Target: addiction module antidote protein, from Pseudomonadota.

Target sequence: MTITKKINVSELPEFDAAEYLNSEEEVAAYLTAVLEENDPALLAAALGDIARSRGMSQIAKDSGITREALYKALRPGSEPRFDTISRVCTALGIRLVAQPMH

Starting nanobody, the first baseline: QVQLVESGGGLVQAGGSLRLSCAASGRTSNIDTTGWFRQAPGKERESVAAILLLIGLAHYADSVKGRFTISRDNSKNTVYLQMNSLKPEDTAVYYCAAKDYRLPSPGGQYHYWGQGTQVTVSS

In silico complex, binder last:
Amino acid sequence: MTITKKINVSELPEFDAAEYLNSEEEVAAYLTAVLEENDPALLAAALGDIARSRGMSQIAKDSGITREALYKALRPGSEPRFDTISRVCTALGIRLVAQPMH
Amino acid sequence: QVQLVESGGGLVQAGGSLRLSCAASGRTSNIDTTGWFRQAPGKERESVAAILLLIGLAHYADSVKGRFTISRDNSKNTVYLQMNSLKPEDTAVYYCAAKDYRLPSPGGQYHYWGQGTQVTVSS
């Protein structure tokens, strides 16, 4: 059988490792590491992965953001408003705090 | 844009060990997740393990827990699958795959795939 680089695998179930952040502590540690990368696109993707694994409808309800706006804000390549980031974090049980850089 | 190359496959006796490597090249800075998958003849491809590259958090299929370990070396853009206590049932072509966080992943799908490496476990 010929092995090719373009295997059609979009139709198969796949792992989403974000679904295995099993505690608020693990979510907070991951988001802290993501924030340290200083990359808004990575942050949007991380929040999107976590929100999908927890239930986008529930996150929308708890954040006060419509589902449609939430999907748009957390799409790949998005740079969401800080208000959106803050509301999503609160819905996930995460409080954002500032620390001095030394 | 990203190329993945698996290596380390081969023939090994039951109870033995192999370590697979997945080397990434190209625009690797956008990769946030790498996983290992396998497909035995006549069976559907199944997920084996995945790792969040930034923090090293790993997850495993139930069938390999305690026997397989996924790890990464971000400085080499390489992810490993250490396979211990191998069984004939582990015989398959093993593929690594990567997710690009800038691309859509509506079903959790992976965007880049390697060519695969054969692992054969004899009894």
């Amino acid at each position: 059988m010929t092995i090719t680089k373009k295997i059609n695998v979009s139709e198969l179930p796949e792992f989403d490792a974000a679904e295995y952040l099993n505690s608020e502590e693990e979510v907070a540690a991951y988001l802290t590491a993501v924030l340290e990368e200083n990359d808004p696109a990575l942050l949007a993707a991380a929040l999107g992965d976590i929100a999908r694994s927890r239930g986008m409808s529930q996150i929308a309800k708890d954040s006060g953001i419509t589902r449609e706006a939430l999907y748009k804000a957390l799409r790949p390549g998005s740079e969401p408003r800080f208000d959106t980031i803050s509301r999503v974090c609160t819905a996930l049980g995460i409080r954002l705090v500032a620390q001095p850089m030394h | 844009q990203v190329q993945l190359v698996e290596s380390g496959g081969g023939l090994v006796q039951a109870g033995g060990s192999l370590r697979l490597s997945c080397a990434a090249s190209g625009r690797t800075s956008n990769i946030d997740t790498t996983g290992w998958f396998r497909q035995a003849p006549g069976k559907e491809r199944e997920s084996v393990a995945a790792i969040l590259l930034l923090i090293g958090l790993a997850h495993y299929a139930d069938s390999v827990k305690g026997r397989f370990t996924i790890s990464r070396d971000n400085s080499k853009n390489t992810v490993y699958l250490q396979m211990n206590s191998l069984k004939p049932e582990d015989t398959a072509v093993y593929y690594c795959a990567a997710k690009d966080y800038r691309l859509p992943s509506p079903g959790g799908q992976y965007h880049y795939w390697g060519q695969g490496t054969q692992v054969t476990v004899s009894s």

Every effect on binding described here, like every structure, comes from a prediction model and not from a laboratory measurement. Residues are numbered sequentially along each chain.

## Step 1: L52D/L54Q

If L52D/L54Q is introduced into the binder, predicted binding to the target will weaken by a large margin. Both positions are in CDR2. In the baseline, Leu52 sits against the target's Ala17 and Tyr30, while Leu54 covers Ala33, Val34 and Glu37. With the pair in place the model finds no placement worth trusting, so no new contacts can be read. A likely reason is that an acid and a polar amide suit this largely greasy surface poorly, though the two substitutions cannot be separated. The baseline stays as it was.

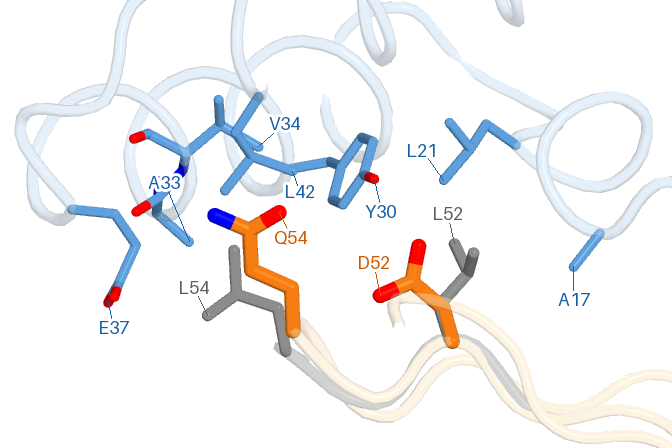
Close-up of L52D and L54Q laid onto the earlier design's pose, with the old side chains in gray, the new ones in orange and the target's residues, including Ala17, Tyr30, Ala33, Val34 and Glu37, in blue. These views use one predicted model apiece and draw its polar contacts as dashes; the text goes by what most predictions agree on, which may be fewer bonds.

## Step 2: D32Y/L57R

Relative to the baseline, D32Y/L57R probably binds better, a plain gain in the prediction. Asp32, in CDR1, lies near the target's Asp49, two negative charges close together. Tyr32 instead packs against Leu42 and Asp49 and hydrogen-bonds to Asp49. In CDR2, Leu57 touches Leu21; Arg57 rests on Tyr20, hydrogen-bonds to that residue's backbone and forms a salt bridge with Glu26. Nearby, binder Ser47 and His59 gain hydrogen bonds to the backbones of Pro13 and Glu19, and Leu52 trades Ala17 for Leu21. The improved charge match probably helps, but the credit is shared. Both substitutions are carried forward.

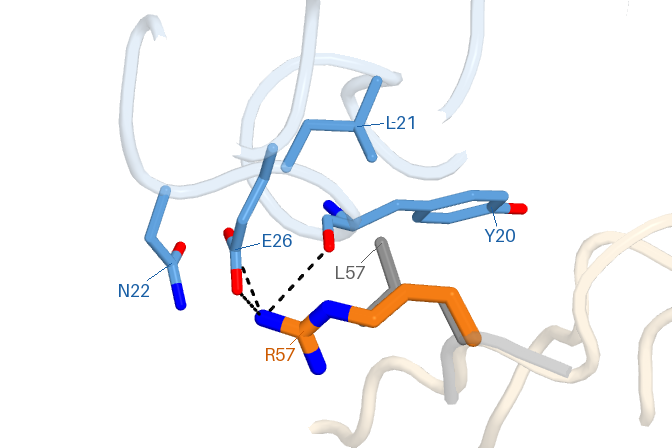
Close-up of L57R with the target's Tyr20, Leu21, Asn22 and Glu26.

## Step 3: L52H/I55R/Y101L

When you put L52H/I55R/Y101L into the binder, predicted affinity for the target falls, and by a lot. In the baseline, Leu52 packs against the target's Tyr20, Leu21 and Tyr30, and its CDR2 neighbor Ile55 also leans on Tyr30. Tyr101, in CDR3, hydrogen-bonds to Asp39 and covers Asp39, Ala41 and Leu42. The model offers no dependable pose for the triple variant. Leucine cannot form a side-chain hydrogen bond to Asp39, which may be part of the loss, but three changes arrive together and none can be singled out. The baseline is kept.

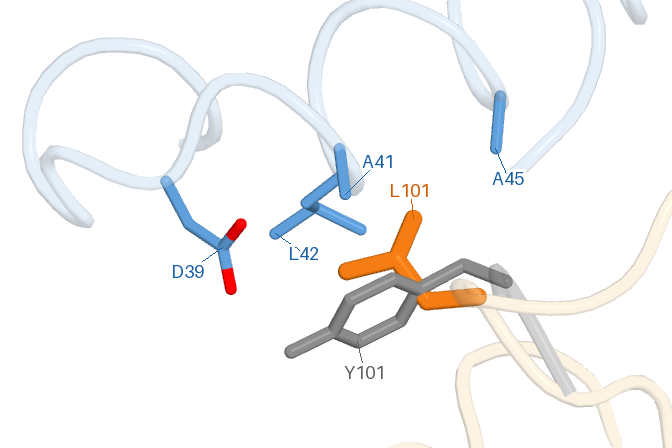
Close-up of Y101L laid onto the earlier design's pose, with the target's Asp39, Ala41, Leu42 and Ala45.

## Step 4: L54E/S105L

With L54E/S105L, the binder may well bind the target less avidly, a plain loss by prediction. Leu54 covers the target's Ala33, Val34 and Glu37. Glu54 still reaches Ala33 and Glu37 but loses Val34, and its negative charge now sits close to that of Glu37. In CDR3, Ser105 makes only slight contact with Arg52 and Pro76; Leu105 grazes Pro76 alone. Binder Phe37 and Arg45 gain packing on Pro13, and Leu52 regains Ala17, but Ser47 loses its hydrogen bond to the Pro13 backbone. The clash of like charges at position 54 is a plausible cause, not an isolated one. The baseline does not change.

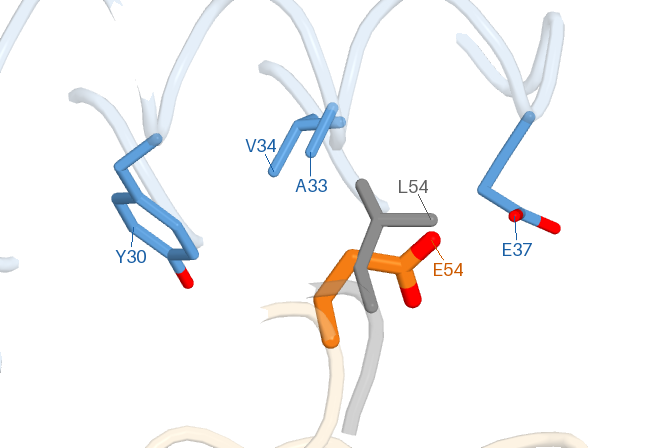
Close-up of L54E with the target's Tyr30, Ala33, Val34 and Glu37.

## Step 5: K99N/G108P

If K99N/G108P is introduced into the binder, binding to the target will weaken, according to the prediction, by a plain margin. Both residues belong to CDR3. Lys99 sits near the target's Arg52, positive beside positive, and Asn99 has no lasting contact. Gly108 only brushes Glu14 and Arg52, whereas Pro108 packs against Glu11. The whole pose moves: Thr33 swaps Tyr20 for Phe15, Leu52 gains Phe15, Tyr32 no longer packs on Asp49, and Ser47 loses its hydrogen bond to the Pro13 backbone. Relieving a like-charge pair would be expected to help, so the contacts do not clearly explain this result. Neither substitution is kept.

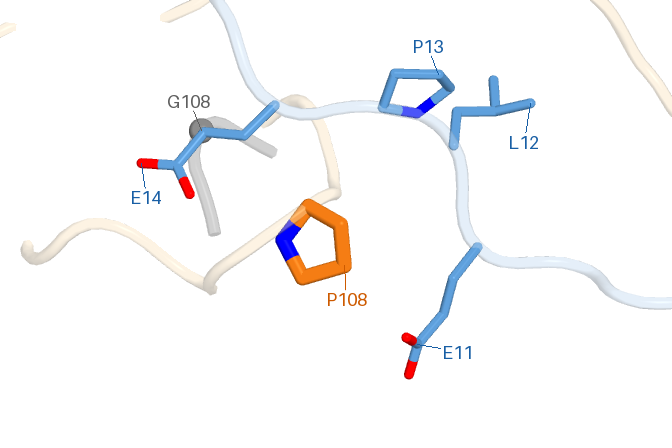
Close-up of G108P, the old binder laid onto the new pose, with the target's Glu11, Leu12, Pro13 and Glu14.

## Step 6: A50R/L103S

Relative to the baseline, A50R/L103S probably binds worse, a plain drop in the prediction. Ala50, in CDR2, packs against the target's Phe15 and Tyr20. Arg50 keeps Tyr20 and adds a salt bridge with Glu19, but gives up Phe15. In CDR3, residue 103 makes only a faint contact with Pro76, as leucine or as serine. The pose shifts. Tyr101 gains a backbone-to-backbone hydrogen bond with Gly77, while Ser47 loses both its packing on Phe15 and its hydrogen bond to the Pro13 backbone. One possible reading is that arginine is too large for a place held by alanine, so the new salt bridge does not pay for the disturbance. The baseline stands.

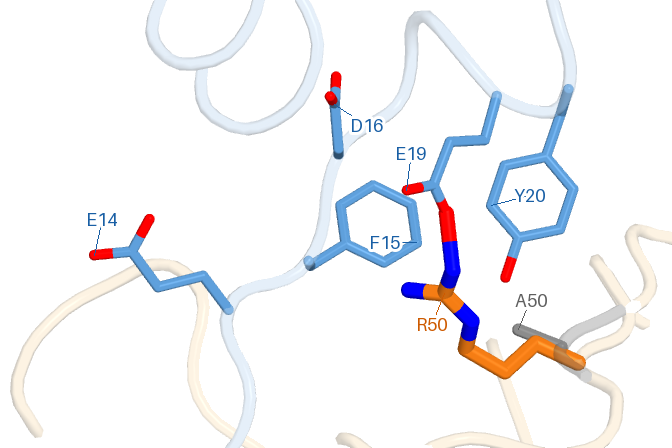
Close-up of A50R with the target's Glu14, Phe15, Asp16, Glu19 and Tyr20.

## Step 7: L52I/Y101W

When you put L52I/Y101W into the binder, the predicted affinity for the target falls steeply. Leu52 rests on the target's Tyr20, Leu21 and Tyr30; Tyr101 packs on Asp39, Ala41 and Leu42 and hydrogen-bonds to Asp39. No pose of the variant is reliable enough to show what replaces these contacts. Isoleucine is as greasy as leucine, so lost hydrophobicity is an unlikely cause at position 52. Its different shape, or the extra bulk of tryptophan at 101, may matter, but the pair does not say which. Neither is carried forward.

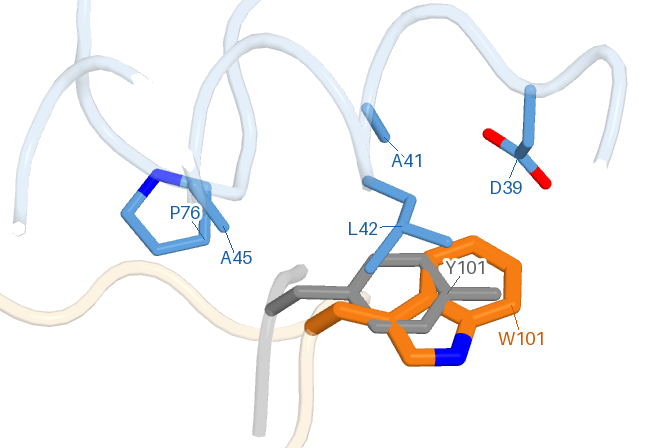
Close-up of Y101W with the target's Asp39, Ala41, Leu42, Ala45 and Pro76.

## Step 8: L52G/I55F

With L52G/I55F, the binder may well bind the target far less avidly, as modelled. Glycine removes the whole side chain that Leu52 sets against the target's Tyr20, Leu21 and Tyr30. At position 55, phenylalanine takes the place of an isoleucine that packs on Tyr30, exchanging a compact greasy group for a larger aromatic one. The model cannot settle the variant's position on the target. The missing bulk at 52 probably contributes, though I55F may share the blame. The baseline remains in place.

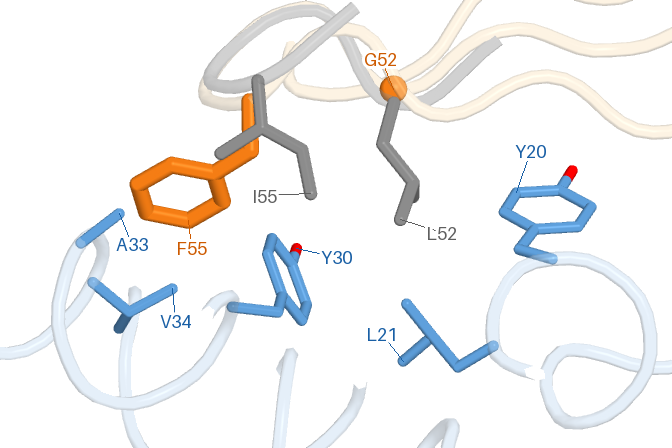
Close-up of L52G and I55F laid onto the earlier design's pose, with the target's Tyr20, Leu21, Tyr30, Ala33 and Val34.

## Step 9: Y32H/Y101F/R102S

If Y32H/Y101F/R102S is introduced into the binder, predicted binding to the target will weaken greatly. Three polar links are at stake. Tyr32 hydrogen-bonds to the target's Asp49 and packs on Leu42; Tyr101 hydrogen-bonds to Asp39; Arg102, its CDR3 neighbor, forms a salt bridge with Asp39. Phenylalanine keeps the ring of Tyr101 without its hydroxyl, and serine has no charge to offer. The variant's pose is too uncertain to read. Losing both partners of Asp39 is a reasonable suspect, but the histidine at 32 came along too. All three are dropped.

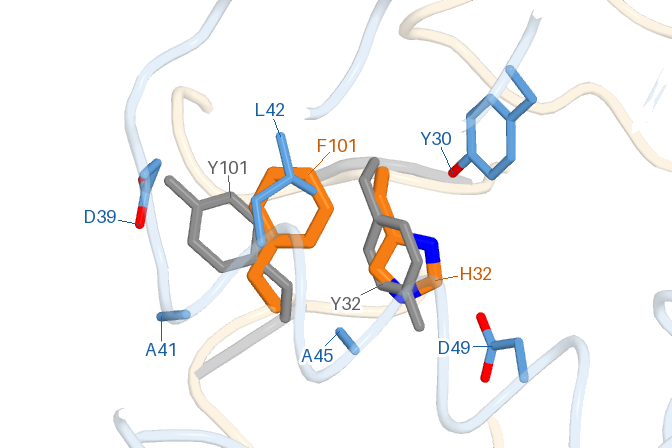
Close-up of Y32H and Y101F laid onto the earlier design's pose, with the target's Tyr30, Asp39, Ala41, Leu42, Ala45 and Asp49.

## Step 10: T33S/A50P/L103K

Relative to the baseline, T33S/A50P/L103K probably binds better, with a plain gain in the prediction. In CDR1, Thr33 packs on the target's Tyr20, while Ser33 turns to Phe15. Ala50 touches Phe15 and Tyr20; Pro50 keeps only a light contact with Tyr20. Residue 103 still just grazes Pro76, now as lysine. Around them, Phe37 and Arg45 gain packing on Pro13, and Leu52 exchanges Leu21 for Phe15. Ser47 loses its contact with Phe15 and its hydrogen bond to the Pro13 backbone. Gains and losses look roughly even, so the contacts do not explain the improvement, and no single substitution earns it. All three join the baseline.

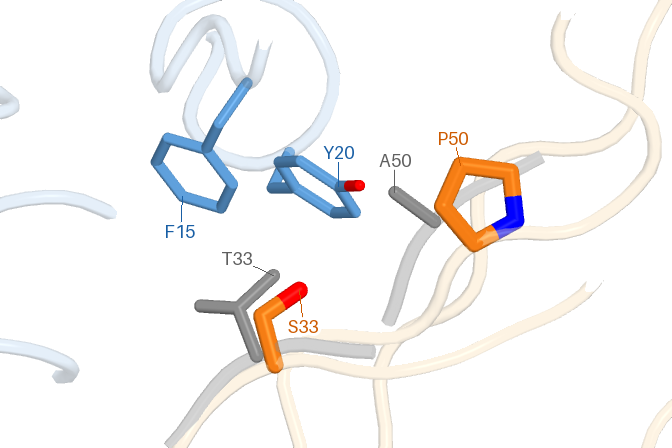
Close-up of T33S and A50P with the target's Phe15 and Tyr20.

## Step 11: L54G

When you put L54G into the binder, predicted affinity for the target falls by a large margin. In the current baseline, Leu54 packs against the target's Tyr30, Ala33, Val34 and Glu37. Glycine has no side chain to fill that space, and the model no longer arrives at a convincing complex. Since this substitution is made alone, the loss belongs to position 54, most likely because the greasy contact disappears. Leu54 stays.

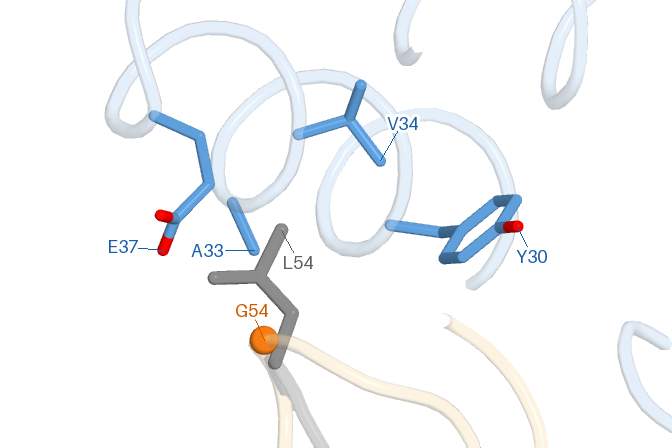
Close-up of L54G with the target's Tyr30, Ala33, Val34 and Glu37.

## Step 12: P50D

With P50D, the binder may well bind the target much less avidly, by the model's estimate. Pro50 has only a light contact with the target's Tyr20. Asp50 actually packs on more, reaching Phe15 and Ala17, but the pose shifts: Ser33 loses Phe15, and both Phe37 and Arg45 lose Pro13. A negative charge set against greasy Phe15 and Ala17 is a likely source of trouble. The substitution stands alone, so the loss can be traced to it. Pro50 stays.

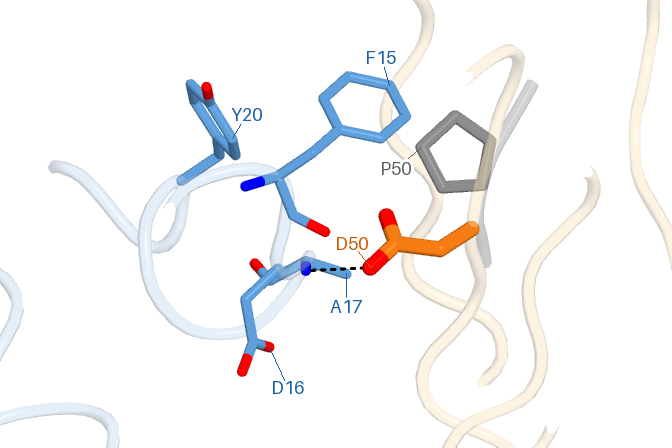
Close-up of P50D with the target's Phe15, Asp16, Ala17 and Tyr20.

## Step 13: S105P

If S105P is introduced into the binder, binding to the target will improve, the model predicts, by a plain margin. Ser105 itself does little, lightly touching the target's Arg52 and Pro76, and Pro105 keeps only a light touch on Pro76. The visible changes are next door in CDR3: Pro106 now packs on Pro76, and the backbone of Gly107 hydrogen-bonds to Arg52. Against that, Lys99 loses a salt bridge with Asp49. Proline is stiffer than serine and may help hold this stretch of the loop in a useful shape. S105P is carried forward.

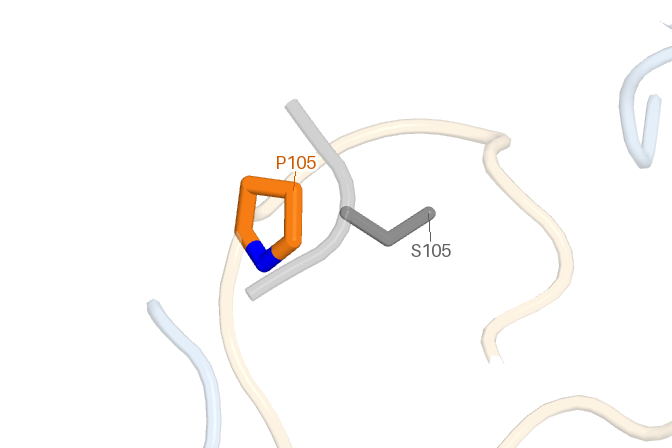
Close-up of S105P, the old binder laid onto the new pose, with no target residue near enough to be drawn.

## Step 14: L54Y

Relative to the baseline, L54Y probably binds far worse, according to the prediction. Leu54 covers the target's Tyr30, Ala33, Val34 and Glu37. Tyr54 keeps Glu37 and picks up Leu42, but loses the other three, and Arg102 in CDR3 no longer packs on Ala41. The larger, more polar ring probably does not fit where leucine does. The baseline is unchanged.

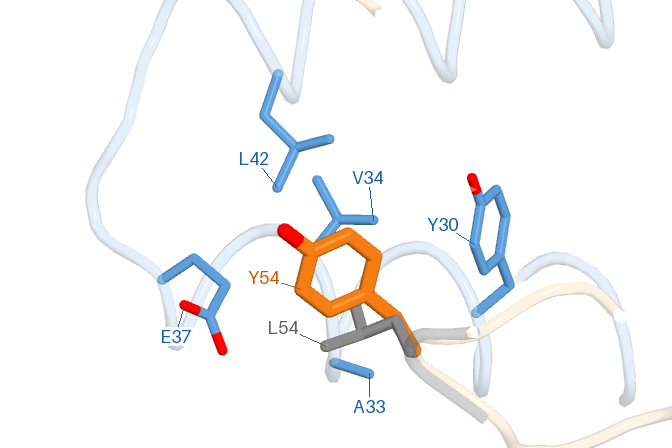
Close-up of L54Y with the target's Tyr30, Ala33, Val34, Glu37 and Leu42.

## Step 15: Y110R

When you put Y110R into the binder, predicted affinity for the target falls by a plain margin. Tyr110, late in CDR3, packs on the target's Pro13, Glu14 and Phe15. Arg110 forms salt bridges with Glu14 and Asp16, yet also lies close to Arg52, a like charge, and gives up Pro13 and Phe15. The pose shifts; Phe37 loses Pro13, Arg45 loses Leu12 and Leu52 loses Phe15, while Pro50 gains Phe15 and Ala17. The new salt bridges seemingly do not make up for the lost aromatic packing. Tyr110 is retained.

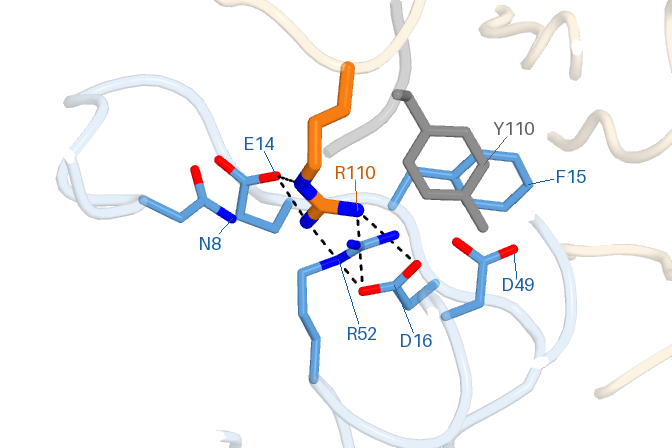
Close-up of Y110R, the old binder laid onto the new pose, with the target's Asn8, Glu14, Phe15, Asp16, Asp49 and Arg52.

## Step 16: L54V

With L54V, the binder may well bind the target less avidly, a plain loss in the prediction. Valine is still greasy but one carbon shorter than leucine. Val54 holds on to the target's Ala33 and Val34 and loses Tyr30 and Glu37. The backbone hydrogen bond from Gly107 to Arg52 also goes. The smaller side chain probably leaves part of the surface uncovered. Leu54 stays in the baseline.

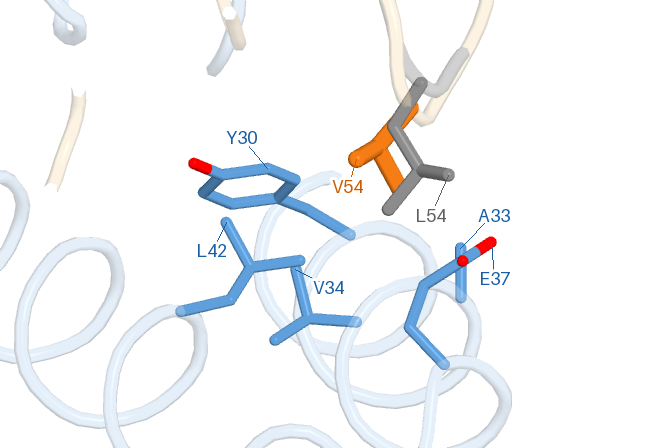
Close-up of L54V with the target's Tyr30, Ala33, Val34, Glu37 and Leu42.

## Step 17: P50T/R102H

If P50T/R102H is introduced into the binder, predicted binding to the target will weaken by a wide margin. Pro50 packs on the target's Tyr20, which Thr50 only grazes. Arg102 forms a salt bridge with Asp39 and packs on Ala41; His102 has neither, just light contact with Pro76 and Gly77. Elsewhere, Arg45 loses Pro13, Leu54 loses Tyr30, and His59 loses its hydrogen bond to the Glu19 backbone. The missing charge pair with Asp39 probably matters, though P50T may contribute. Neither substitution is kept.

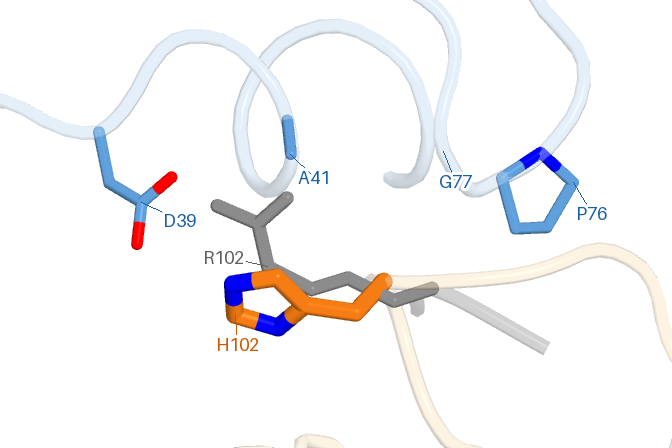
Close-up of R102H with the target's Asp39, Ala41, Pro76 and Gly77.

## The final design

The best design overall is the one reached with S105P. It carries D32Y, T33S, A50P, L57R, L103K and S105P, and is predicted to bind far better than the starting nanobody.

Final sequence: QVQLVESGGGLVQAGGSLRLSCAASGRTSNIYSTGWFRQAPGKERESVAPILLLIGRAHYADSVKGRFTISRDNSKNTVYLQMNSLKPEDTAVYYCAAKDYRKPPPGGQYHYWGQGTQVTVSS

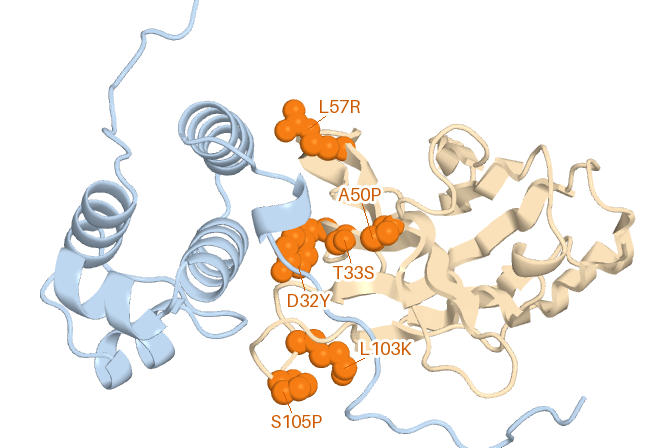
The whole final complex, with the target in pale blue, the binder in pale orange and the side chains that differ from the start as orange spheres.

## What this target wants from a binder

The predictions favor a greasy CDR2 center. Position 54 is the clearest case: leucine covers Tyr30, Ala33, Val34 and Glu37, and glycine, tyrosine and valine each do worse on their own. Leucine also looks preferred at 52, where aspartate, histidine, isoleucine and glycine all appear in losing combinations. Isoleucine at 55 is probably worth keeping, on similar shared evidence.

Around that center, the target's acids favor polar or positive partners. Tyr101 and Arg102 both engage Asp39, and every combination that replaces either one is predicted to lose heavily. Tyr32 meets Asp49 and Arg57 meets Glu26; these two arrived together, so their separate worth is unknown. An acid near Asp49 or Glu37 is best avoided.

At the edge, Tyr110 is favored for its packing on Pro13, Glu14 and Phe15. Proline at 50 fits the best design and aspartate there is clearly unfavorable, while arginine and threonine lose in company. Proline at 105 helps on its own, though it hardly touches the target. Positions 99, 103 and 108 remain open, since they were only changed alongside others.

A new salt bridge is no guarantee: Arg50 and Arg110 each form one, and both variants are predicted to bind worse. The predictions favor keeping the packing first and adding charge only where it costs none.